# Fitting a nanobody to the exposed strands of a carboxypeptidase-like protein

How does a binder cover a surface that is both oily and polar? The target, a carboxypeptidase-like protein from Flavobacteriaceae, presents strands and loops where hydrophobic side chains lie among charged groups and backbone amides. Burying the oily parts is favorable, but polar groups that lose their water need new partners.

Target sequence: MCVMRFFIITFFFFISLQNFGQSFKMSSLIDDYNRNGEIEGVVFDGENESEPLIFAEVFVKETNMAVVTEIDGSFKLSLKPGKYSLLFSFIGYKSIEIKNIEVSSSSTIKLNQVLNALKIETSISEINTILKAK

Starting nanobody: QLQLVETGGGLVKPGGSLRLSCVVSGFDVRYRSMAWVRQAPGKELEWVSSIFAAAGFTYYEDSVKGRFTISTDNAKNTLYLQMSSLKPEDTAVYYCARPNGWYPDGTLYHWGQGTQVTVSS

Computed backbone of the complex, before any changes:
Amino acid sequence: MCVMRFFIITFFFFISLQNFGQSFKMSSLIDDYNRNGEIEGVVFDGENESEPLIFAEVFVKETNMAVVTEIDGSFKLSLKPGKYSLLFSFIGYKSIEIKNIEVSSSSTIKLNQVLNALKIETSISEINTILKAK
Amino acid sequence: QLQLVETGGGLVKPGGSLRLSCVVSGFDVRYRSMAWVRQAPGKELEWVSSIFAAAGFTYYEDSVKGRFTISTDNAKNTLYLQMSSLKPEDTAVYYCARPNGWYPDGTLYHWGQGTQVTVSS
């Protein structure tokens, strides 16, 4: 009597865990397939290595869209699974491109950057070079 | 054919107002950060204000905060700087600018040709 009750309770509990786990696993796989991944990080001012660089642009080449960093220098991108290139830019600073970033469903990639000011003398010829590049 | 064309500068008395315009072609001003910068005679380039229109974010240099307003007209692909309470120290050539988009090596910016603002009695 006790052995049969224990067996029935154990079997029913095992079946419930197995069914719940299977349903959760299937739902999780479907969600992972359809869900965006994330790229996030902080951009720092290389002219002041400990300080965040506010309003830096993080441009996604493949989508032609961007975000900007917050007051704490942080940014966050939500992207469909795929391969991406990011361009980190700030006015007066040298841009940095990071290529071949693979974003997976429901993943989070941490990607910090340091941007440094362009060492440009304010001469007429240097100003003309900057203006001509447009 | 990226182009940025600034207009709206001129001579104005202290306390006056001007609105600068930057007509953009070659990209959508909504999805890129845009800035106004200025250069006074004999001085280095100075950042004035930035906007990221897609998220509604604006940012101002402390000396112009409360006096200048950056905005866009997305239908006209145009960037504005509304300047009020102008002071003689606001005298400069004003440029609209975008960070390097096509030159990831950080060699050059995209600037307009600039518009002169002169604030004097």

Every structure and binding outcome here is predicted by computation, not measured. Each mutant is made from the running best and compared with it, and mutated positions always belong to the binder.

## CDR2 and CDR3 at the hydrophobic patches

With F to L at position 52, in CDR2, computed binding goes up. The phenylalanine lies against target F55, A66, V67 and V68, while leucine keeps only V67 and V68. Elsewhere, binder W102 gains target E97, and binder R32 and L108 lose some packing. The benefit may come from this readjustment, though the contacts do not settle it. L52 is carried forward.

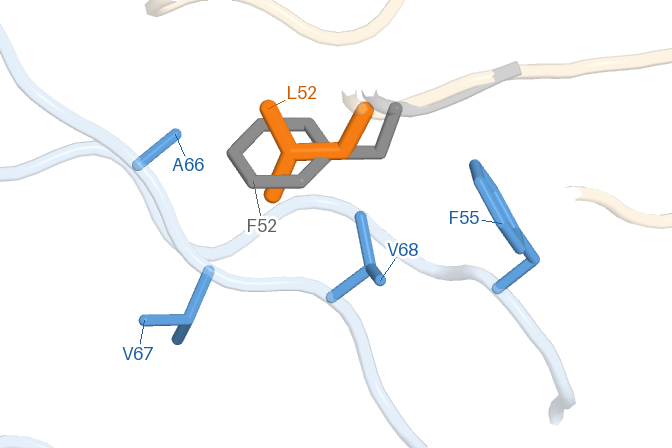
F to L at position 52 beside target F55, A66, V67 and V68, with the old side chain gray, the new one orange and target residues blue. Here and below, any dashes link polar atoms that lie close in one sampled model; the text goes by what most predictions agree on, which may be fewer bonds.

L to Y at position 108, in CDR3, sends computed binding far down. Leucine rests on target L118, whereas the mutant has no reliable placement. The larger ring may be hard to accommodate in this version of the loop.

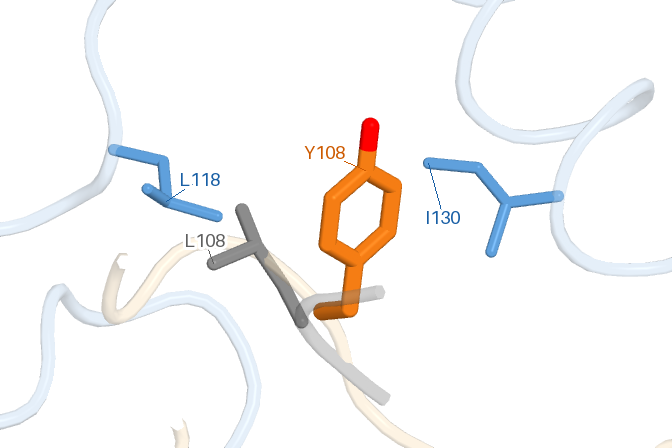
L to Y at position 108, overlaid on the earlier pose, near target L118 and I130.

Computed binding falls steeply with S to K at position 50 and Y to W at position 59. Both original CDR2 residues touch target F55, and the tyrosine also reaches target I54. No dependable complex emerges, perhaps because of added bulk or a buried charge.

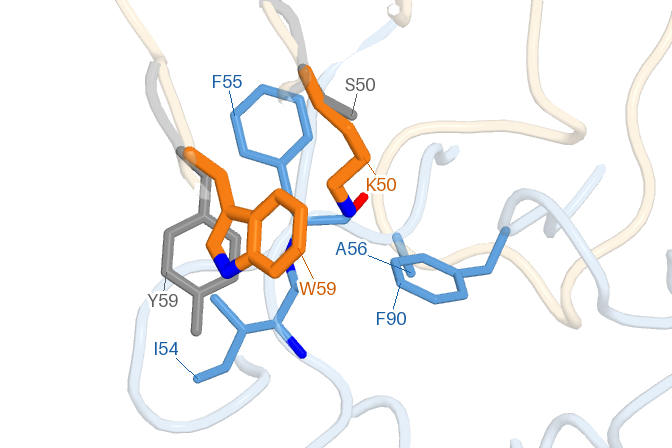
S to K at position 50 and Y to W at position 59, overlaid on the earlier pose, near target I54 and F55.

## CDR1 and the target's glutamate

Pairing R to L at position 32, in CDR1, with L to I at position 108 lowers computed binding greatly. The arginine forms a salt bridge with target E57 and leans on target F59. Leucine cannot pair charges, which may explain the uncertain docking, although the isoleucine could also disturb packing at target L118.

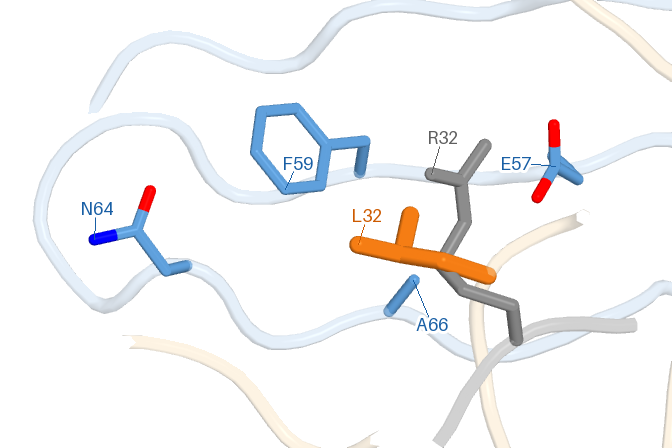
R to L at position 32 near target E57 and F59.

For S to T at position 33 with Y to L at position 59, computed binding goes down sharply. Threonine retains this CDR1 residue's hydrogen bonds to target E57 and adds contact with target F55. Leucine keeps target F55 but loses I54. That loss is a plausible cause, but neither mutation is tested alone.

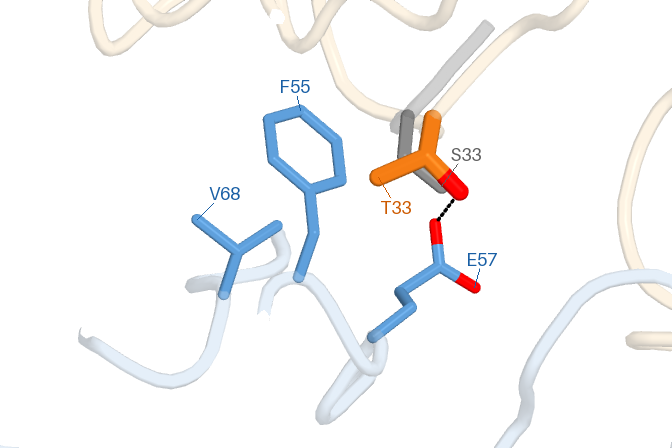
S to T at position 33 near target F55, E57 and V68.

## CDR3 and the edge of the site

Combining W to Q at position 102 with L to Y at position 108 raises computed binding. The tryptophan contacts target F59, K61 and L87 and hydrogen-bonds to E97, while glutamine finds no lasting partner. The tyrosine keeps target L118 and adds E126.

Since Y108 alone is strongly unfavorable, Q102 makes the difference in its presence. Removing one large ring may let CDR3 accommodate another. Both mutations join L52 in the running best.

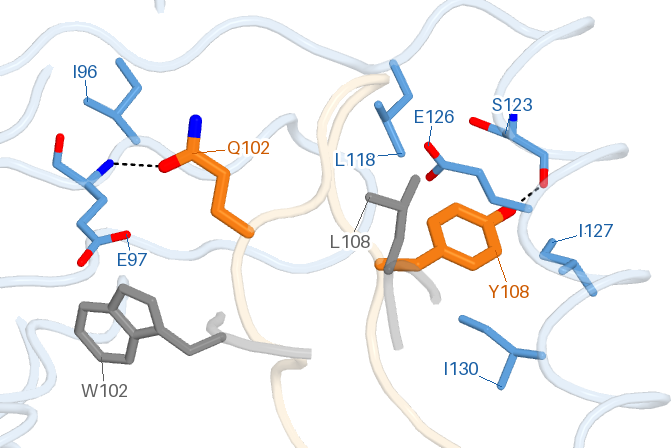
W to Q at position 102 and L to Y at position 108 near target E97, L118 and E126.

## The strand face and its neighboring loops

When L to F at position 52 restores the original residue, computed binding goes down. The ring adds target A66 to the V67 and V68 that leucine already touches, so contacts alone do not explain the decline. L52 stays.

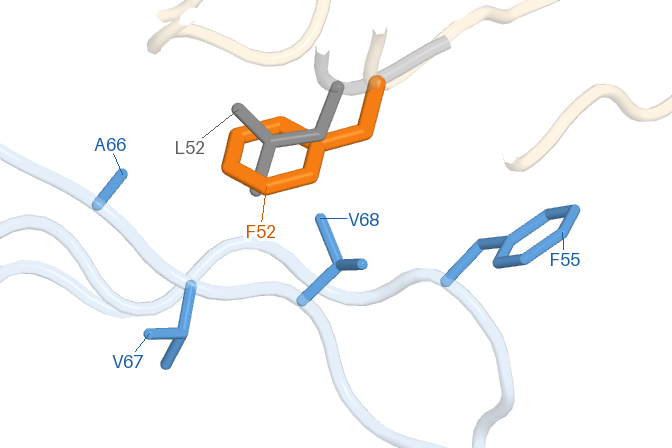
L to F at position 52 near target F55, A66, V67 and V68.

R to F at position 32 brings a large drop in computed binding. A ring could in principle replace the packing on target F59, but not the salt bridge to target E57. The mutant has no settled position, suggesting that the charge matters.

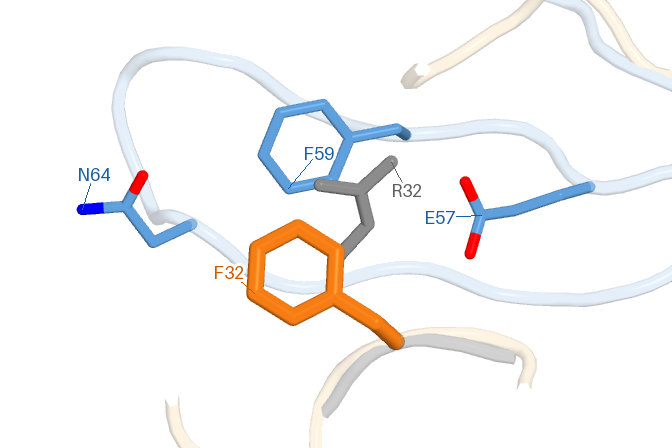
R to F at position 32, overlaid on the earlier pose, near target E57, F59 and N64.

After Y to N at position 59, computed binding is far lower. Tyrosine covers target I54 and F55, whereas asparagine hydrogen-bonds to target N64 in a different binding arrangement. A small amide seems a poor substitute for a ring on this oily patch.

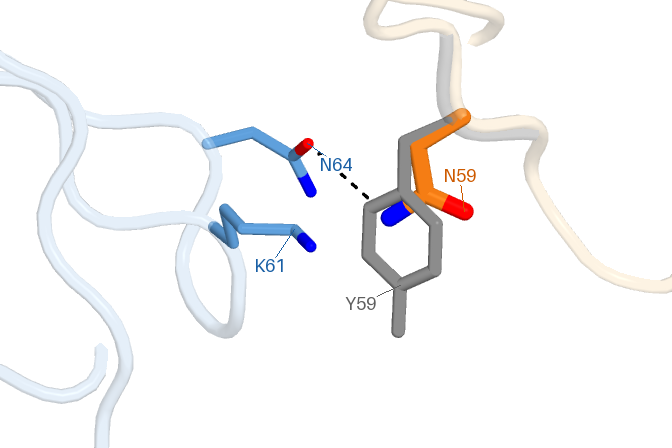
Y to N at position 59 near target K61 and N64, with the earlier binder overlaid on the new pose.

Computed binding plunges with S to M at position 50 and Y to W at position 109, in CDR3. The tyrosine sits against target F90 and I91 and hydrogen-bonds to the I91 backbone. The mutant cannot be placed with confidence. Tryptophan lacks the hydroxyl and methionine may crowd target F55, so either could be responsible.

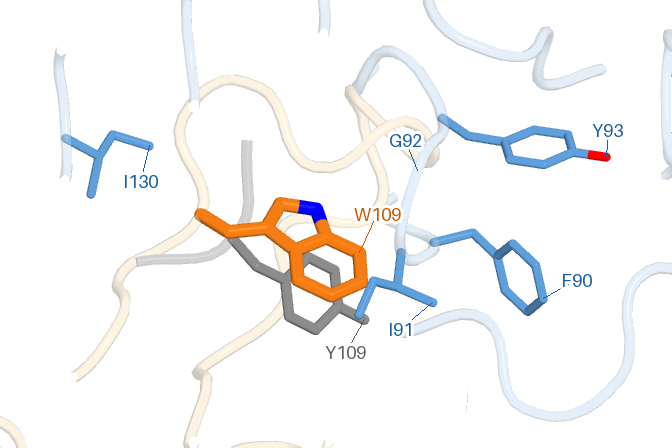
Y to W at position 109, overlaid on the earlier pose, near target F90, I91 and G92.

S to P at position 33 takes computed binding a long way down. Serine hydrogen-bonds to target E57 through both backbone and side chain. Proline has neither an amide hydrogen nor a hydroxyl, which probably explains why no convincing complex forms.

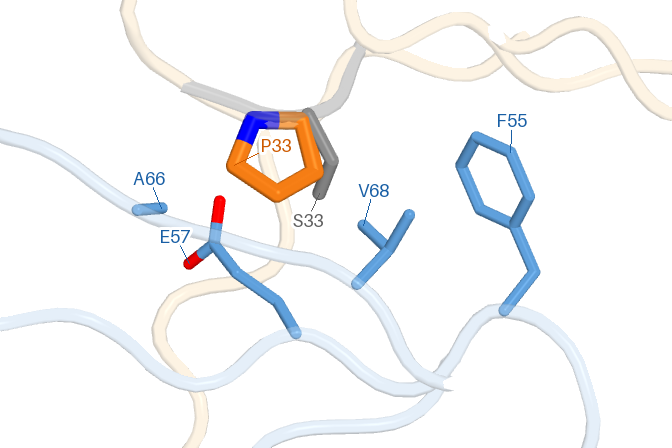
S to P at position 33, overlaid on the earlier pose, near target F55 and E57.

With P to S at position 99 and Y to T at position 108, both in CDR3, computed binding drops heavily. Proline fits against target E57 and S89, which serine only grazes. Threonine gives up target L118 and E126 for glancing contact with Y93, K94, S95 and I130. The binder shifts and its S33 loses a hydrogen bond to target E57, so the disturbance appears to reach CDR1.

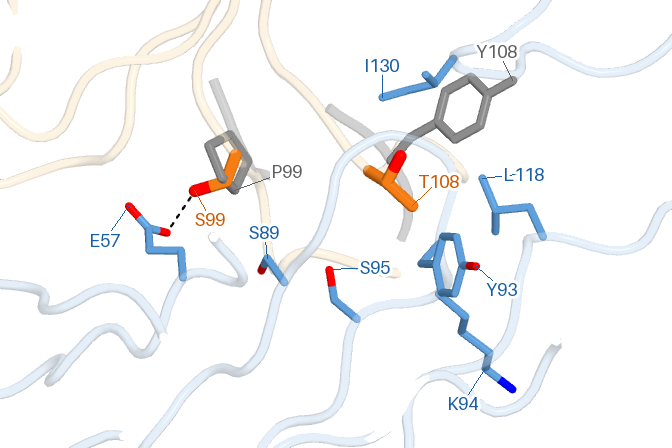
P to S at position 99 and Y to T at position 108 near target E57, S89, K94 and L118.

R to A at position 32 plus S to T at position 50 cuts computed binding severely. Alanine cannot form the salt bridge to target E57, threonine adds a branch beside target F55, and the docking becomes uncertain. The result fits a need for arginine without isolating it.

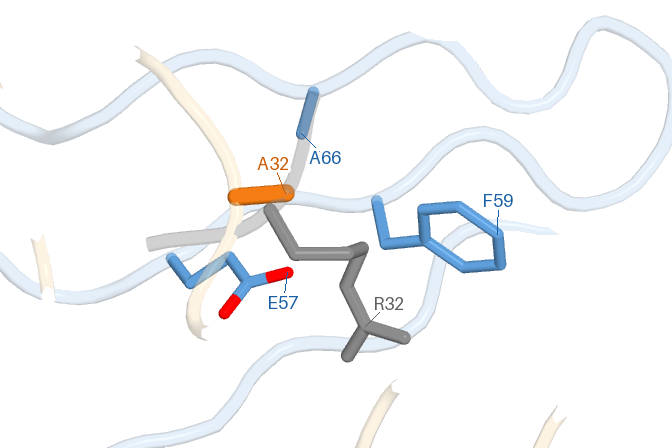
R to A at position 32 near target E57, F59 and A66.

Computed binding goes up with L to F at position 52 and F to I at position 57, both in CDR2. The new F52 extends beyond target V67 and V68 to F55 and A66, while position 57 releases target V68 and keeps F55. As the binder shifts, its R32 gains packing on target E57 and its S33 on target F55, while its Y59 leaves target I54.

F52 alone lowers computed binding in this same background, so I57 changes its value. Perhaps neighboring phenylalanines compete for room over target V68. The running best now carries F52, I57, Q102 and Y108.

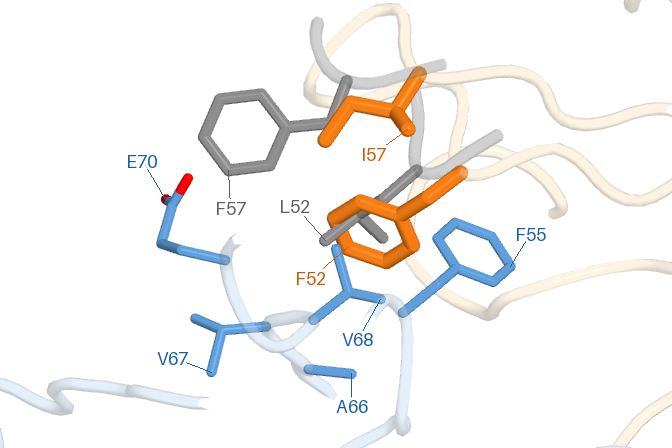
L to F at position 52 and F to I at position 57 near target F55, A66, V67 and V68.

## Aromatic and backbone contacts of CDR2 and CDR3

Y to R at position 59 with Y to H at position 109 drives computed binding far down. Arginine still touches target F55, but the binder sits differently. Histidine keeps none of the tyrosine's packing or backbone hydrogen bonds at target F90 and I91. Its shorter reach may be responsible, as may the new charge beside an oily patch.

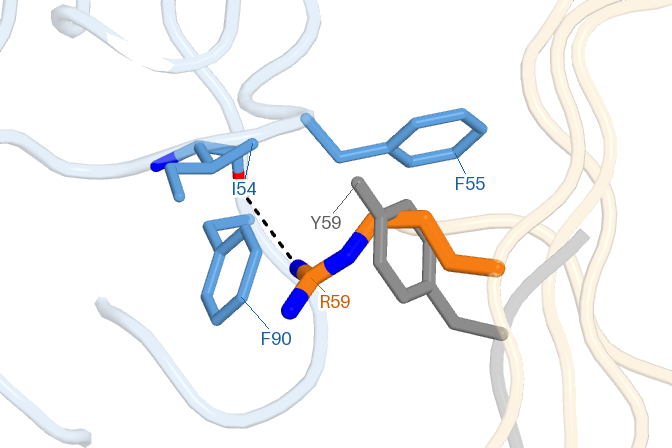
Y to R at position 59 near target I54, F55 and F90.

A steep fall in computed binding follows Y to M at position 59 and P to Y at position 99. The binder loses a ring against target F55 and a compact, rigid residue against target E57 and S89. No clear docking remains, possibly through poorer packing or a reshaped CDR3.

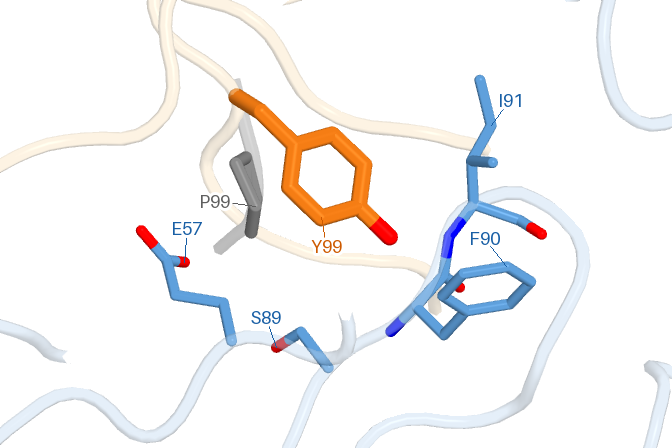
P to Y at position 99 near target E57, S89, F90 and I91.

For N to M at position 100, computed binding goes down greatly. Asparagine makes a backbone hydrogen bond with target S95, while methionine holds no stable contact. The binder shifts, and its Y59 regains target I54 without making up the loss. Asparagine may support the loop shape that this bond requires.

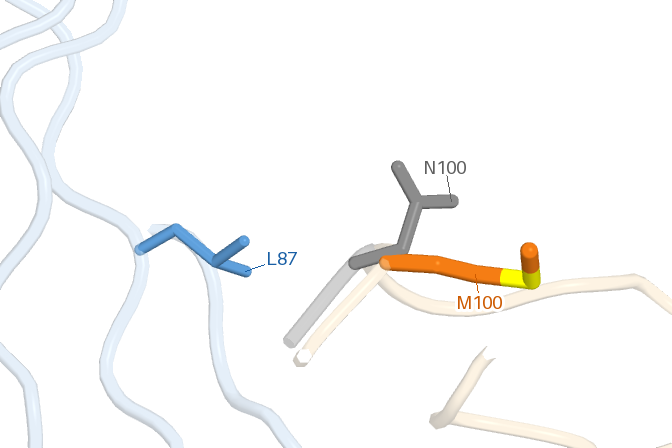
N to M at position 100, shown with target L87.

S to T at position 50 together with F to Q at position 52 leaves computed binding much lower. Both original residues touch target F55, and the ring also covers target A66, V67 and V68. The mutant has no trustworthy placement. Glutamine may be too polar here, and threonine may be too bulky.

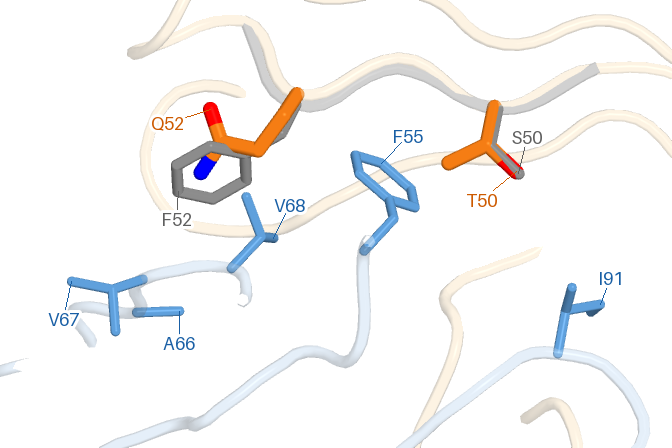
S to T at position 50 and F to Q at position 52, overlaid on the earlier pose, near target F55, A66, V67 and V68.

## The whole interface

The best design differs from the start by F to I at position 57, W to Q at position 102 and L to Y at position 108. Its computed binding is far higher, and its interface is predicted with confidence.

Final sequence: QLQLVETGGGLVKPGGSLRLSCVVSGFDVRYRSMAWVRQAPGKELEWVSSIFAAAGITYYEDSVKGRFTISTDNAKNTLYLQMSSLKPEDTAVYYCARPNGQYPDGTYYHWGQGTQVTVSS

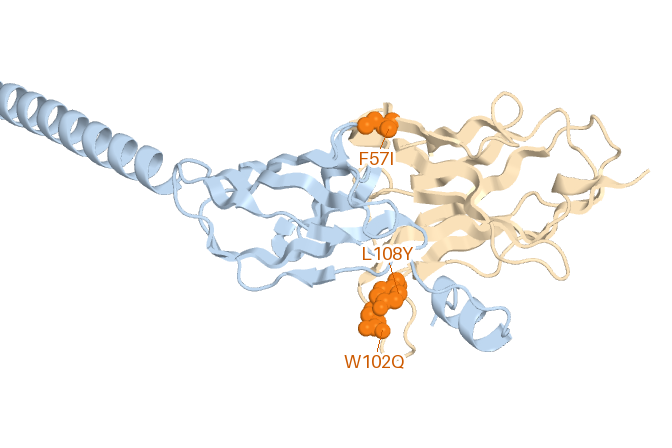
The final complex, with the target pale blue, the binder pale orange and side chains that differ from the start as orange spheres.

The predictions favor a binder that gives target E57 polar partners: a positive arginine at position 32 and a hydrogen-bonding serine at 33. Over target F55 and the nearby valines, they favor a small residue at 50, tyrosine at 59, and one aromatic and one aliphatic side chain at 52 and 57, best as F52 with I57.

In CDR3, they favor compact P99, N100 with its backbone bond, and Y109 against target F90 and I91, with binder framework V37 and W47 also covering I91. Binder Y108 suits target L118 when paired with Q102.

They disfavor losing the charge at 32, proline at 33, replacing tyrosine at 59, and large rings at both 52 and 57 or both 102 and 108. Enlarging position 50 or replacing P99 or Y109 also looks unfavorable, though that evidence comes only from paired mutations.